Residue replacements in a nanobody against a YybH family protein

The surface covered by the nanobody comprised a helical face, several loops and the beginning of a strand on a YybH family protein from Williamsia, mixing hydrophobic side chains with exposed aspartates. All structures and effects on binding described here came from computational prediction, not laboratory testing.

Target sequence, possibly a single domain: MTVTDHTAAVLDVHELHHRWEAAFNAGDIDAMMAMYTDDAVIVPGPGAPEVRGTDAIRQALVDFVALGGTIHGTDRFWLVAGDLALGSGAHQMTGAHAPDGTPIDLHGITCEIAVRGDDGAWRFLIDHPFGGSDQG

Starting nanobody: QVQLVESGGGLVQAGGSLRLSCAASGFTGPIFVMAWYRQAPGKEREWVAAIIALNGETKYADSVKGRFTISRDNAKNTVYLQMNSLKPEDTAVYYCYVFSSREYWGQGTQVTVSA

A model of the two together, with the target as the first chain:
């Protein structure tokens, strides 16, 4: 069995959503964490409190992966200015369920800020997967 | 520590209304599902309504569609069940359910609908 290294640097910001999606769908928490800056902020869902710090972000990603769903998405845009990028994507998660069997099928429009580090790698600084979505 | 506190139950005449509340606190991560279940004496616990917290989609059991409305105050992590046109067969203990990192259940609140 070949282990795919999902932690490879993302040198083109236009690949950031795809790489994150691949890591999520593989359940590779370490690969996902490598795509966030140390001071990143995420909002893991509508009305959810913001989450800061590596341990808390890791736990949120673990919980999200544990739903058992698959994420598919397309970029809406990336607007790059120097070492900053404003991004948005349309995504859906299918096949996720609560333990009681309630289906958790989601779709949304993201709003993200990514930054290019000294190593040339782009990482999320702000990740709001529903920042462009309605509240239902 | 996680707490679920239900309120709003009581005795009401058939055709009346009640509003249940469940205040969820102590969560440090996302809440994925908030729901109401009910259990009548001698019956199995049954699902009533759910809201998918990430996108706000609501779902209802057929027996309550058009009469009950589930809603959420995202700022307070509070879920509500507005129950209108109540019938004696709605008499039950109503339980709050939250799924986050695991399942959480409230203690229940009694709803009694008199003929």
């Amino acid at each position: 069995m070949t282990v795919t290294d999902h932690t490879a640097a993302v040198l083109d910001v236009h690949e950031l959503h795809h790489r994150w999606e691949a890591a999520f769908n593989a359940g590779d928490i370490d690969a996902m964490m490598a795509m966030y800056t140390d001071d990143a902020v995420i909002v893991p869902g509508p009305g959810a409190p913001e989450v800061r710090g590596t341990d808390a972000i890791r736990q949120a990603l673990v919980d999200f992966v544990a739903l058992g769903g698959t994420i598919h998405g397309t970029d809406r845009f990336w607007l790059v200015a120097g070492d900053l990028a404003l991004g948005s994507g349309a995504h859906q998660m299918t096949g996720a369920h609560a333990p009681d069997g309630t289906p958790i099928d989601l779709h949304g429009i993201t709003c993200e800020i990514a930054v290019r580090g000294d190593d040339g790698a782009w990482r999320f600084l702000i990740d709001h997967p529903f920042g462009g979505s309605d509240q239902g | 520590q996680v707490q679920l506190v239900e309120s709003g139950g009581g005795l009401v005449q058939a055709g009346g209304s009640l509003r249940l509340s469940c205040a969820a606190s102590g969560f440090t991560g996302p809440i994925f599902v908030m729901a109401w279940y009910r259990q009548a004496p001698g019956k199995e616990r049954e699902w009533v309504a759910a809201i998918i917290a990430l996108n706000g989609e609501t779902k209802y059991a057929d027996s309550v569609k058009g009469r009950f409305t589930i809603s959420r105050d995202n700022a307070k992590n509070t879920v509500y069940l507005q129950m209108n046109s109540l019938k004696p067969e709605d008499t039950a203990v109503y339980y709050c359910y939250v799924f986050s990192s695991r399942e959480y259940w409230g203690q229940g609140t009694q709803v009694t609908v008199s003929a």

Numbering ran sequentially along each chain, without an antibody scheme. Each candidate was made from, and compared with, the best design so far, called the template.

Candidate 1. In this binder, p.Ile52Phe with p.Leu54Glu was predicted to reduce binding sharply. In CDR2, Ile52 had grazed target Thr102, Pro103 and Ile104, while Leu54 had rested against target Gly45, Pro46, Phe64, Leu106 and Phe130. The candidate could not be placed reliably. A carboxylate plausibly suited that hydrophobic patch poorly, but the added ring could also have been responsible.

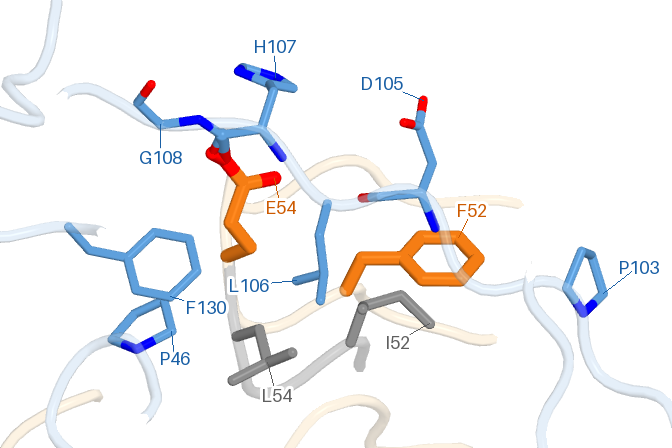
The p.Ile52Phe and p.Leu54Glu sites, with old side chains gray, new ones orange and target residues, including Pro46, Pro103, Leu106 and Phe130, blue. Only one of the repeated predictions is pictured each time, with dashes for its possible hydrogen bonds; some don't hold up in repeat predictions, and the text doesn't count them.

Candidate 2. Binding-wise, the p.Phe99Ser variant was severely impaired in the model. The CDR3 phenylalanine had lain against target Leu67, Ala98, Pro99 and Ile104, and with serine no dependable complex emerged. A small hydroxyl side chain presumably left this nonpolar surface uncovered.

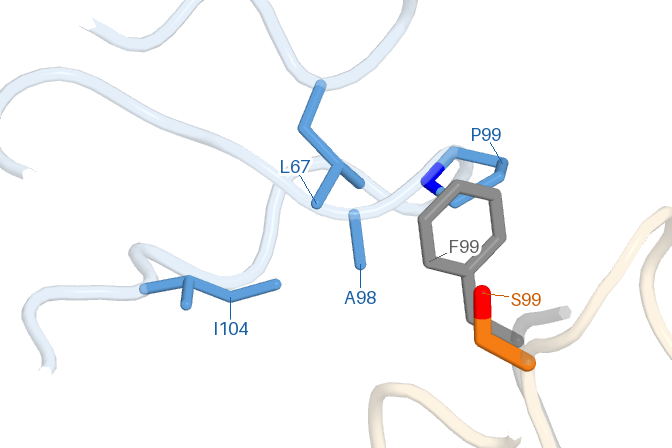
The p.Phe99Ser site with target Leu67, Ala98, Pro99 and Ile104.

Candidate 3. Under p.Phe32Val and p.Gly56Ala, predicted affinity moved far downward. Phe32 in CDR1 had covered Asp63, Phe64 and Leu67 on the target helix, whereas Gly56 in CDR2 had no lasting contact. The candidate's position was uncertain. Valine may have been too short to reach the helix, although losing glycine's flexibility could also have mattered.

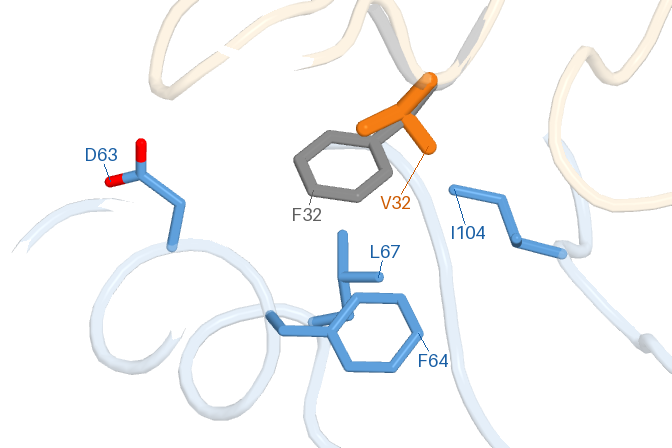
The p.Phe32Val variant laid onto the template's pose, with target Asp63, Phe64, Leu67 and Ile104.

Candidate 4. By prediction, p.Phe99Leu probably impaired binding greatly. The ring's contacts with target Leu67, Ala98, Pro99 and Ile104 gave way to an unresolved arrangement. Since leucine is also nonpolar, the site appeared to need phenylalanine's size or flat shape as well.

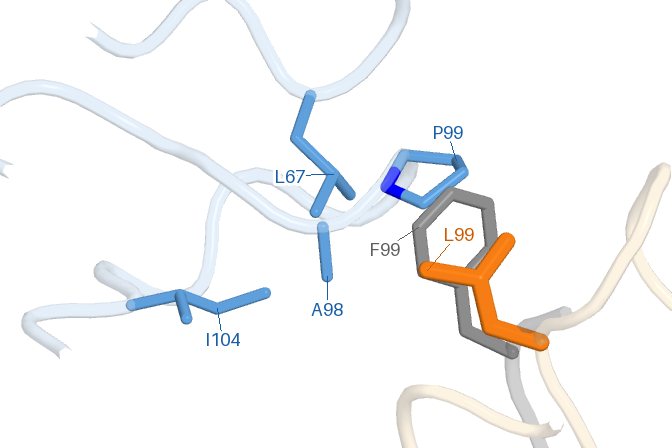
The p.Phe99Leu site with target Leu67, Ala98, Pro99 and Ile104.

Candidate 5. In this binder, p.Ile52Phe with p.Ser101Gly greatly reduced predicted binding. Ile52 had only brushed target Thr102 to Ile104, and Ser101 in CDR3 had only brushed target Asp63, yet no credible complex remained. Such light contacts explained little. Crowding by Phe52, shared with candidate 1, was possible but was never tested alone.

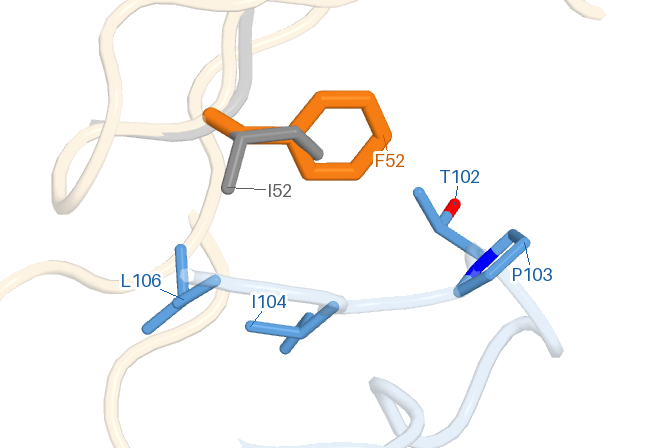
The p.Ile52Phe variant laid onto the template's pose, with target Thr102, Pro103, Ile104 and Leu106.

Candidate 6. The variant combining p.Phe99His and p.Glu103Val was heavily impaired in computed binding. Phe99 had occupied its nonpolar site, and Glu103 in CDR3 had leaned on target Pro99; neither new residue could be located with confidence. Histidine's smaller, more polar ring may have fitted poorly, but its effect could not be separated from valine's.

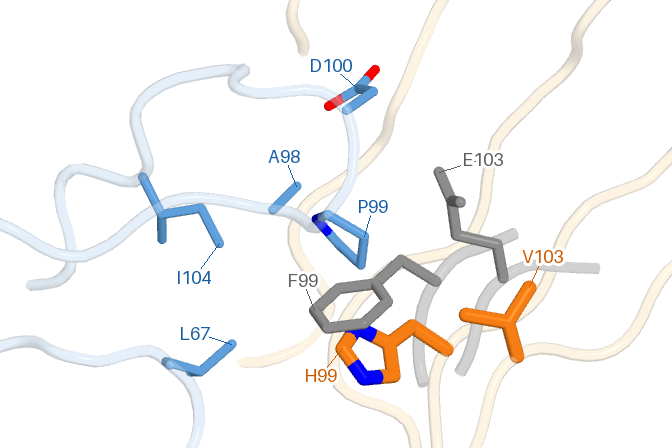
The p.Phe99His and p.Glu103Val sites with target Leu67, Ala98, Pro99, Asp100 and Ile104.

Candidate 7. Under p.Leu54Val and p.Lys59Thr, modelled affinity hardly moved. Val54 kept target Pro46 and Leu106 but no longer reached Gly45, Phe64 or Phe130. In CDR2, Thr59 gave up lysine's faint touch on target Pro103. A smaller hydrophobic residue therefore seemed adequate at position 54, at least in this pairing. Neither replacement was carried forward.

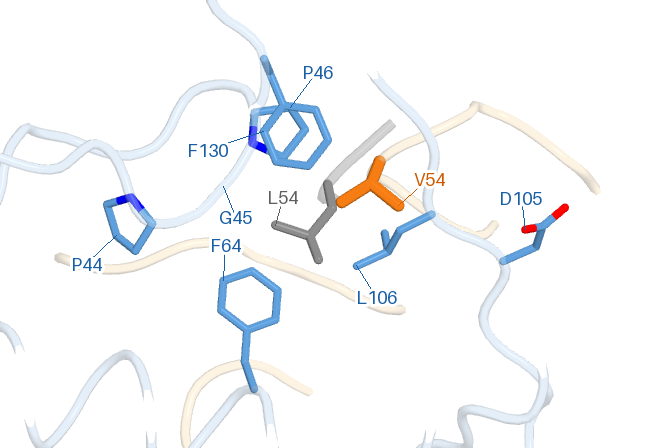
The p.Leu54Val site with target Gly45, Pro46, Phe64, Leu106 and Phe130.

Candidate 8. The replacement p.Asn55Ser probably made little difference to predicted binding. Asn55 in CDR2 had hydrogen-bonded to the backbone of target Asp105 and touched Leu106. Serine retained only the Leu106 contact, and binder Leu54 lost target Gly45. The hydrogen bond apparently contributed little, perhaps because water could take its place. The starting design remained the template.

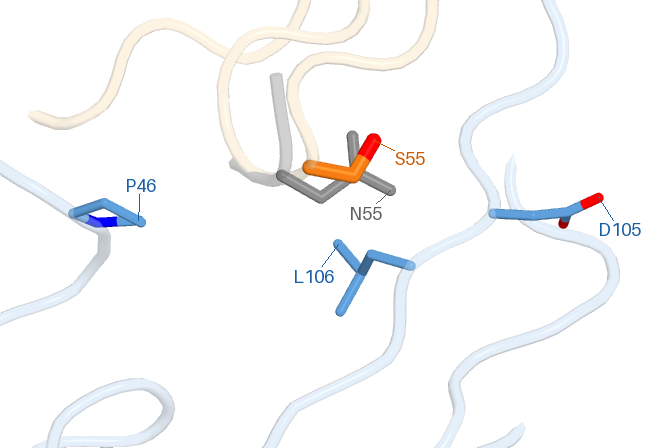
The p.Asn55Ser site with target Pro46, Asp105 and Leu106.

Candidate 9. In this binder, p.Asn55Gln with p.Ser101Arg was predicted to boost binding. The longer Gln55 still touched target Leu106, but its backbone hydrogen bond shifted from target Asp105 to His107. Where serine had scarcely met target Asp63, Arg101 formed a salt bridge with it and lay against both it and Gln59. Binder Pro30 lost target Pro44. Charge pairing and added reach were both plausible contributors. The pair entered the template.

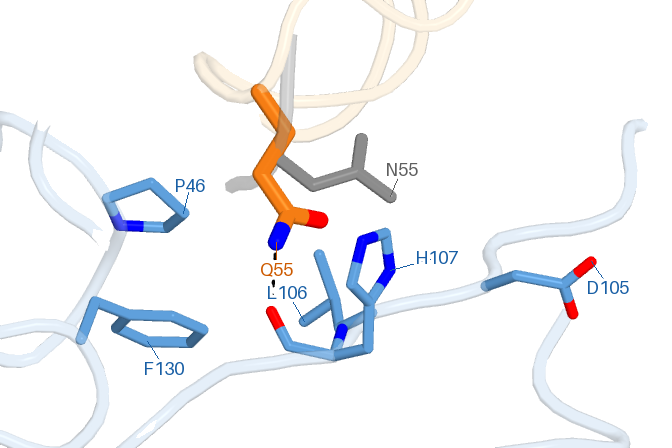
The p.Asn55Gln site with target Asp105, Leu106 and His107.

Candidate 10. Binding-wise, the variant with p.Pro30Thr and p.Tyr97Trp was predicted to be improved. In CDR1, Pro30 had by then been touching target Asp63, whereas Thr30 met Phe64. In CDR3, Trp97 lay against target Asp100, as tyrosine had. Binder Ile52 and Glu103 lost their respective contacts with target Ile104 and Pro99. Threonine's nonpolar contact or tryptophan's broader ring may have outweighed those losses. Both replacements were retained.

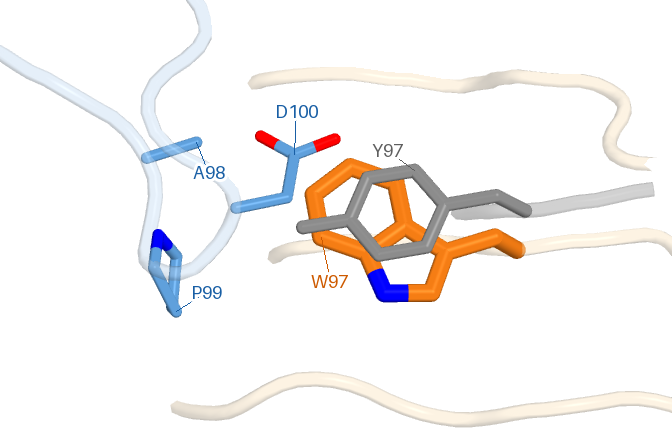
The p.Tyr97Trp site with target Ala98, Pro99 and Asp100.

Candidate 11. Under p.Val33Tyr, computed affinity fell steeply. Val33 in CDR1 had sat against target Ile104, and tyrosine yielded no trustworthy binding arrangement. The space beside the target loop was probably too tight for a phenol ring.

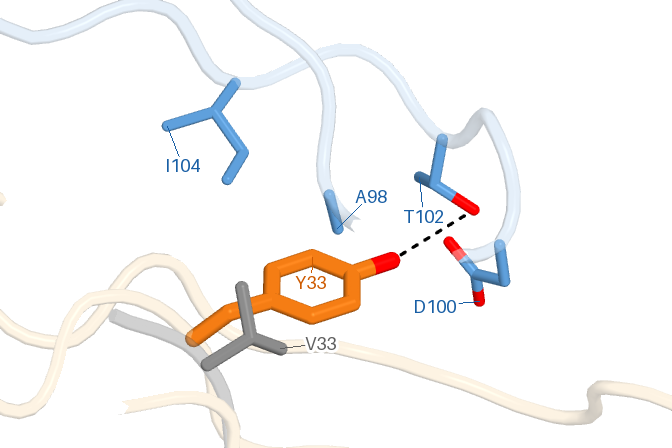
The p.Val33Tyr site with target Ala98, Asp100, Thr102 and Ile104.

Candidate 12. Together, p.Phe32Ile and p.Trp97Tyr probably impaired binding severely, according to the model. Ile32 touched target Ile104 instead of the helix residues Asp63, Phe64 and Leu67, while Tyr97 kept target Asp100. Binder Thr30 and Leu54 both lost target Phe64, and binder Phe99 lost target Ile104, although binder Glu103 regained target Pro99. Because earlier templates had tolerated Tyr97, suspicion fell on the missing ring at position 32, without proof.

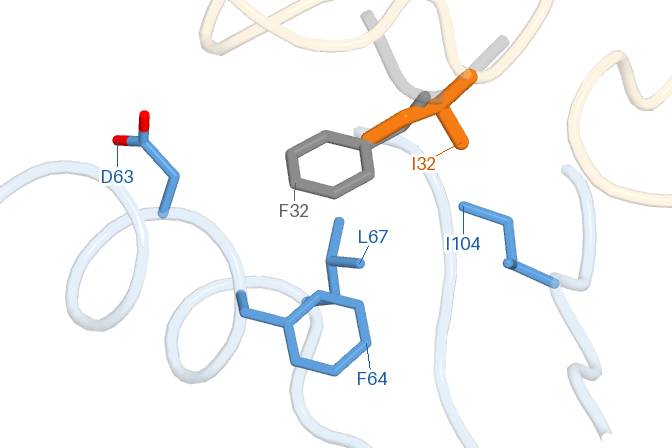
The p.Phe32Ile site with target Asp63, Phe64, Leu67 and Ile104.

Candidate 13. In this binder, p.Val33Gly was expected to reduce binding drastically. The side chain that had met target Ile104 was gone, and the complex was no longer well defined. Alongside the tyrosine result, this suggested a close fit that tolerated neither a gap nor extra bulk.

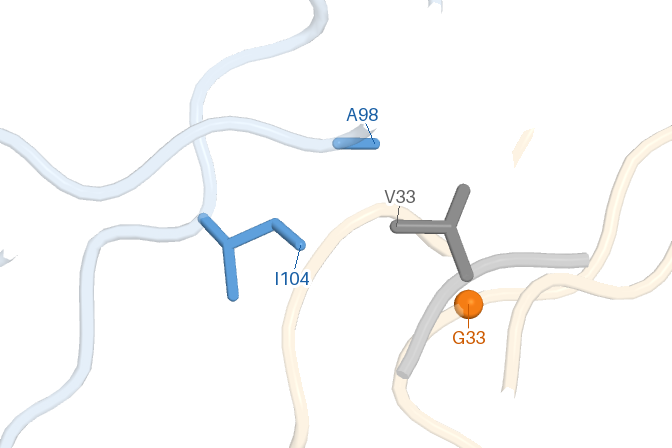
The p.Val33Gly site with target Ala98 and Ile104.

Candidate 14. For predicted binding, the variant with p.Thr30Asn and p.Val33Ile was greatly impaired. Asn30 touched target Pro44 in place of Phe64, while Ile33 kept target Ile104 and added Thr102. These contacts did not clearly explain so large a decline; leaving Phe64 and crowding position 33 were both possible causes.

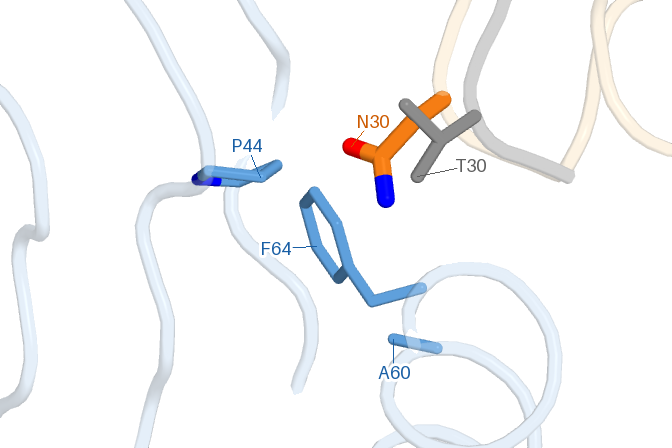
The p.Thr30Asn site with target Pro44, Ala60 and Phe64.

Candidate 15. Under p.Phe99Arg, modelled affinity dropped a long way. Phenylalanine's fit against target Leu67, Ala98, Pro99 and Ile104 was lost, with no convincing alternative. A flexible, charged side chain seemed another poor substitute for a nonpolar ring.

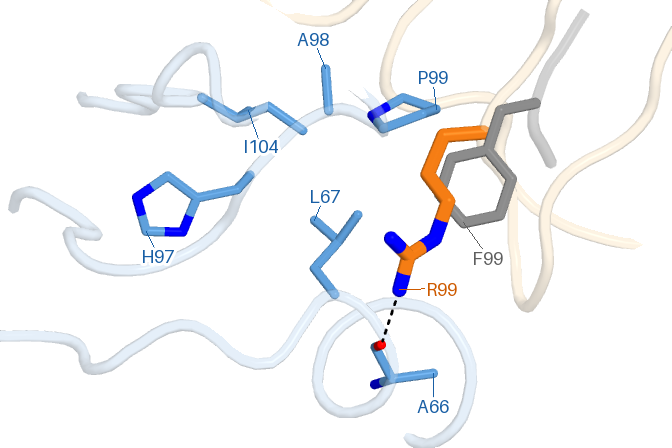
The p.Phe99Arg site with target Leu67, His97, Ala98, Pro99 and Ile104.

Candidate 16. Judging by the prediction, p.Ala53Pro probably improved binding. Neither alanine nor proline at this CDR2 position held any persistent contact with the target, so direct contacts did not explain the gain. Proline may have stiffened the loop presenting binder Leu54 and Gln55. It was kept.

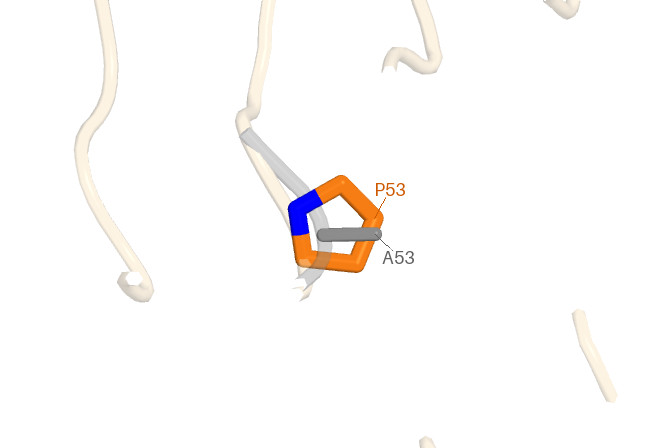
The p.Ala53Pro site, with no target residue close enough to be drawn.

Candidate 16 was the best design overall, carrying p.Pro30Thr, p.Ala53Pro, p.Asn55Gln, p.Tyr97Trp and p.Ser101Arg. Its interface was modelled with confidence, and its predicted binding was far better than the starting nanobody's.

Final sequence: QVQLVESGGGLVQAGGSLRLSCAASGFTGTIFVMAWYRQAPGKEREWVAAIIPLQGETKYADSVKGRFTISRDNAKNTVYLQMNSLKPEDTAVYYCWVFSRREYWGQGTQVTVSA

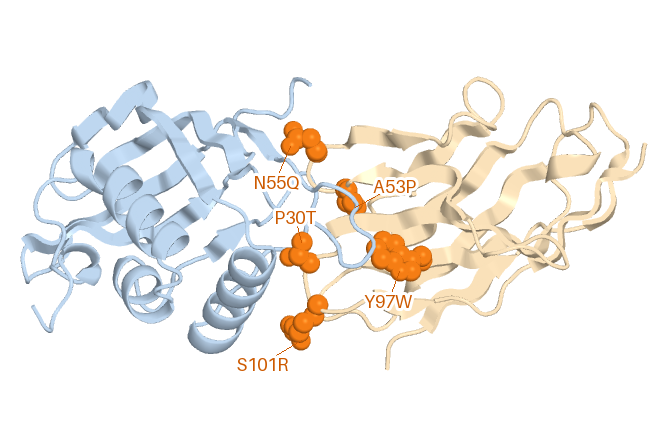
The final complex, with the target pale blue, the binder pale orange and side chains differing from the start as orange spheres.

For this target, the predictions favored a hydrophobic core on the binder: Phe99 against target Leu67, Ala98, Pro99 and Ile104, a compact Val33 against target Thr102 and Ile104, and, with less direct evidence, Phe32 on the target helix. Binder position 54 accepted leucine or valine beside target Leu106.

Around that core, they favored binder Arg101 pairing with target Asp63, Gln55 hydrogen-bonding to target His107, Thr30 against target Phe64 and Trp97 against target Asp100, all gained in pairs. Binder Pro53 helped without touching the target, and framework Tyr37, never varied, hydrogen-bonded to target Asp100.

The predictions argued against serine, leucine or arginine at binder position 99, and glycine or tyrosine at 33. Branched aliphatic residues at 32, phenylalanine at 52 and glutamate at 54 also looked unfavorable, though each was seen only alongside another replacement.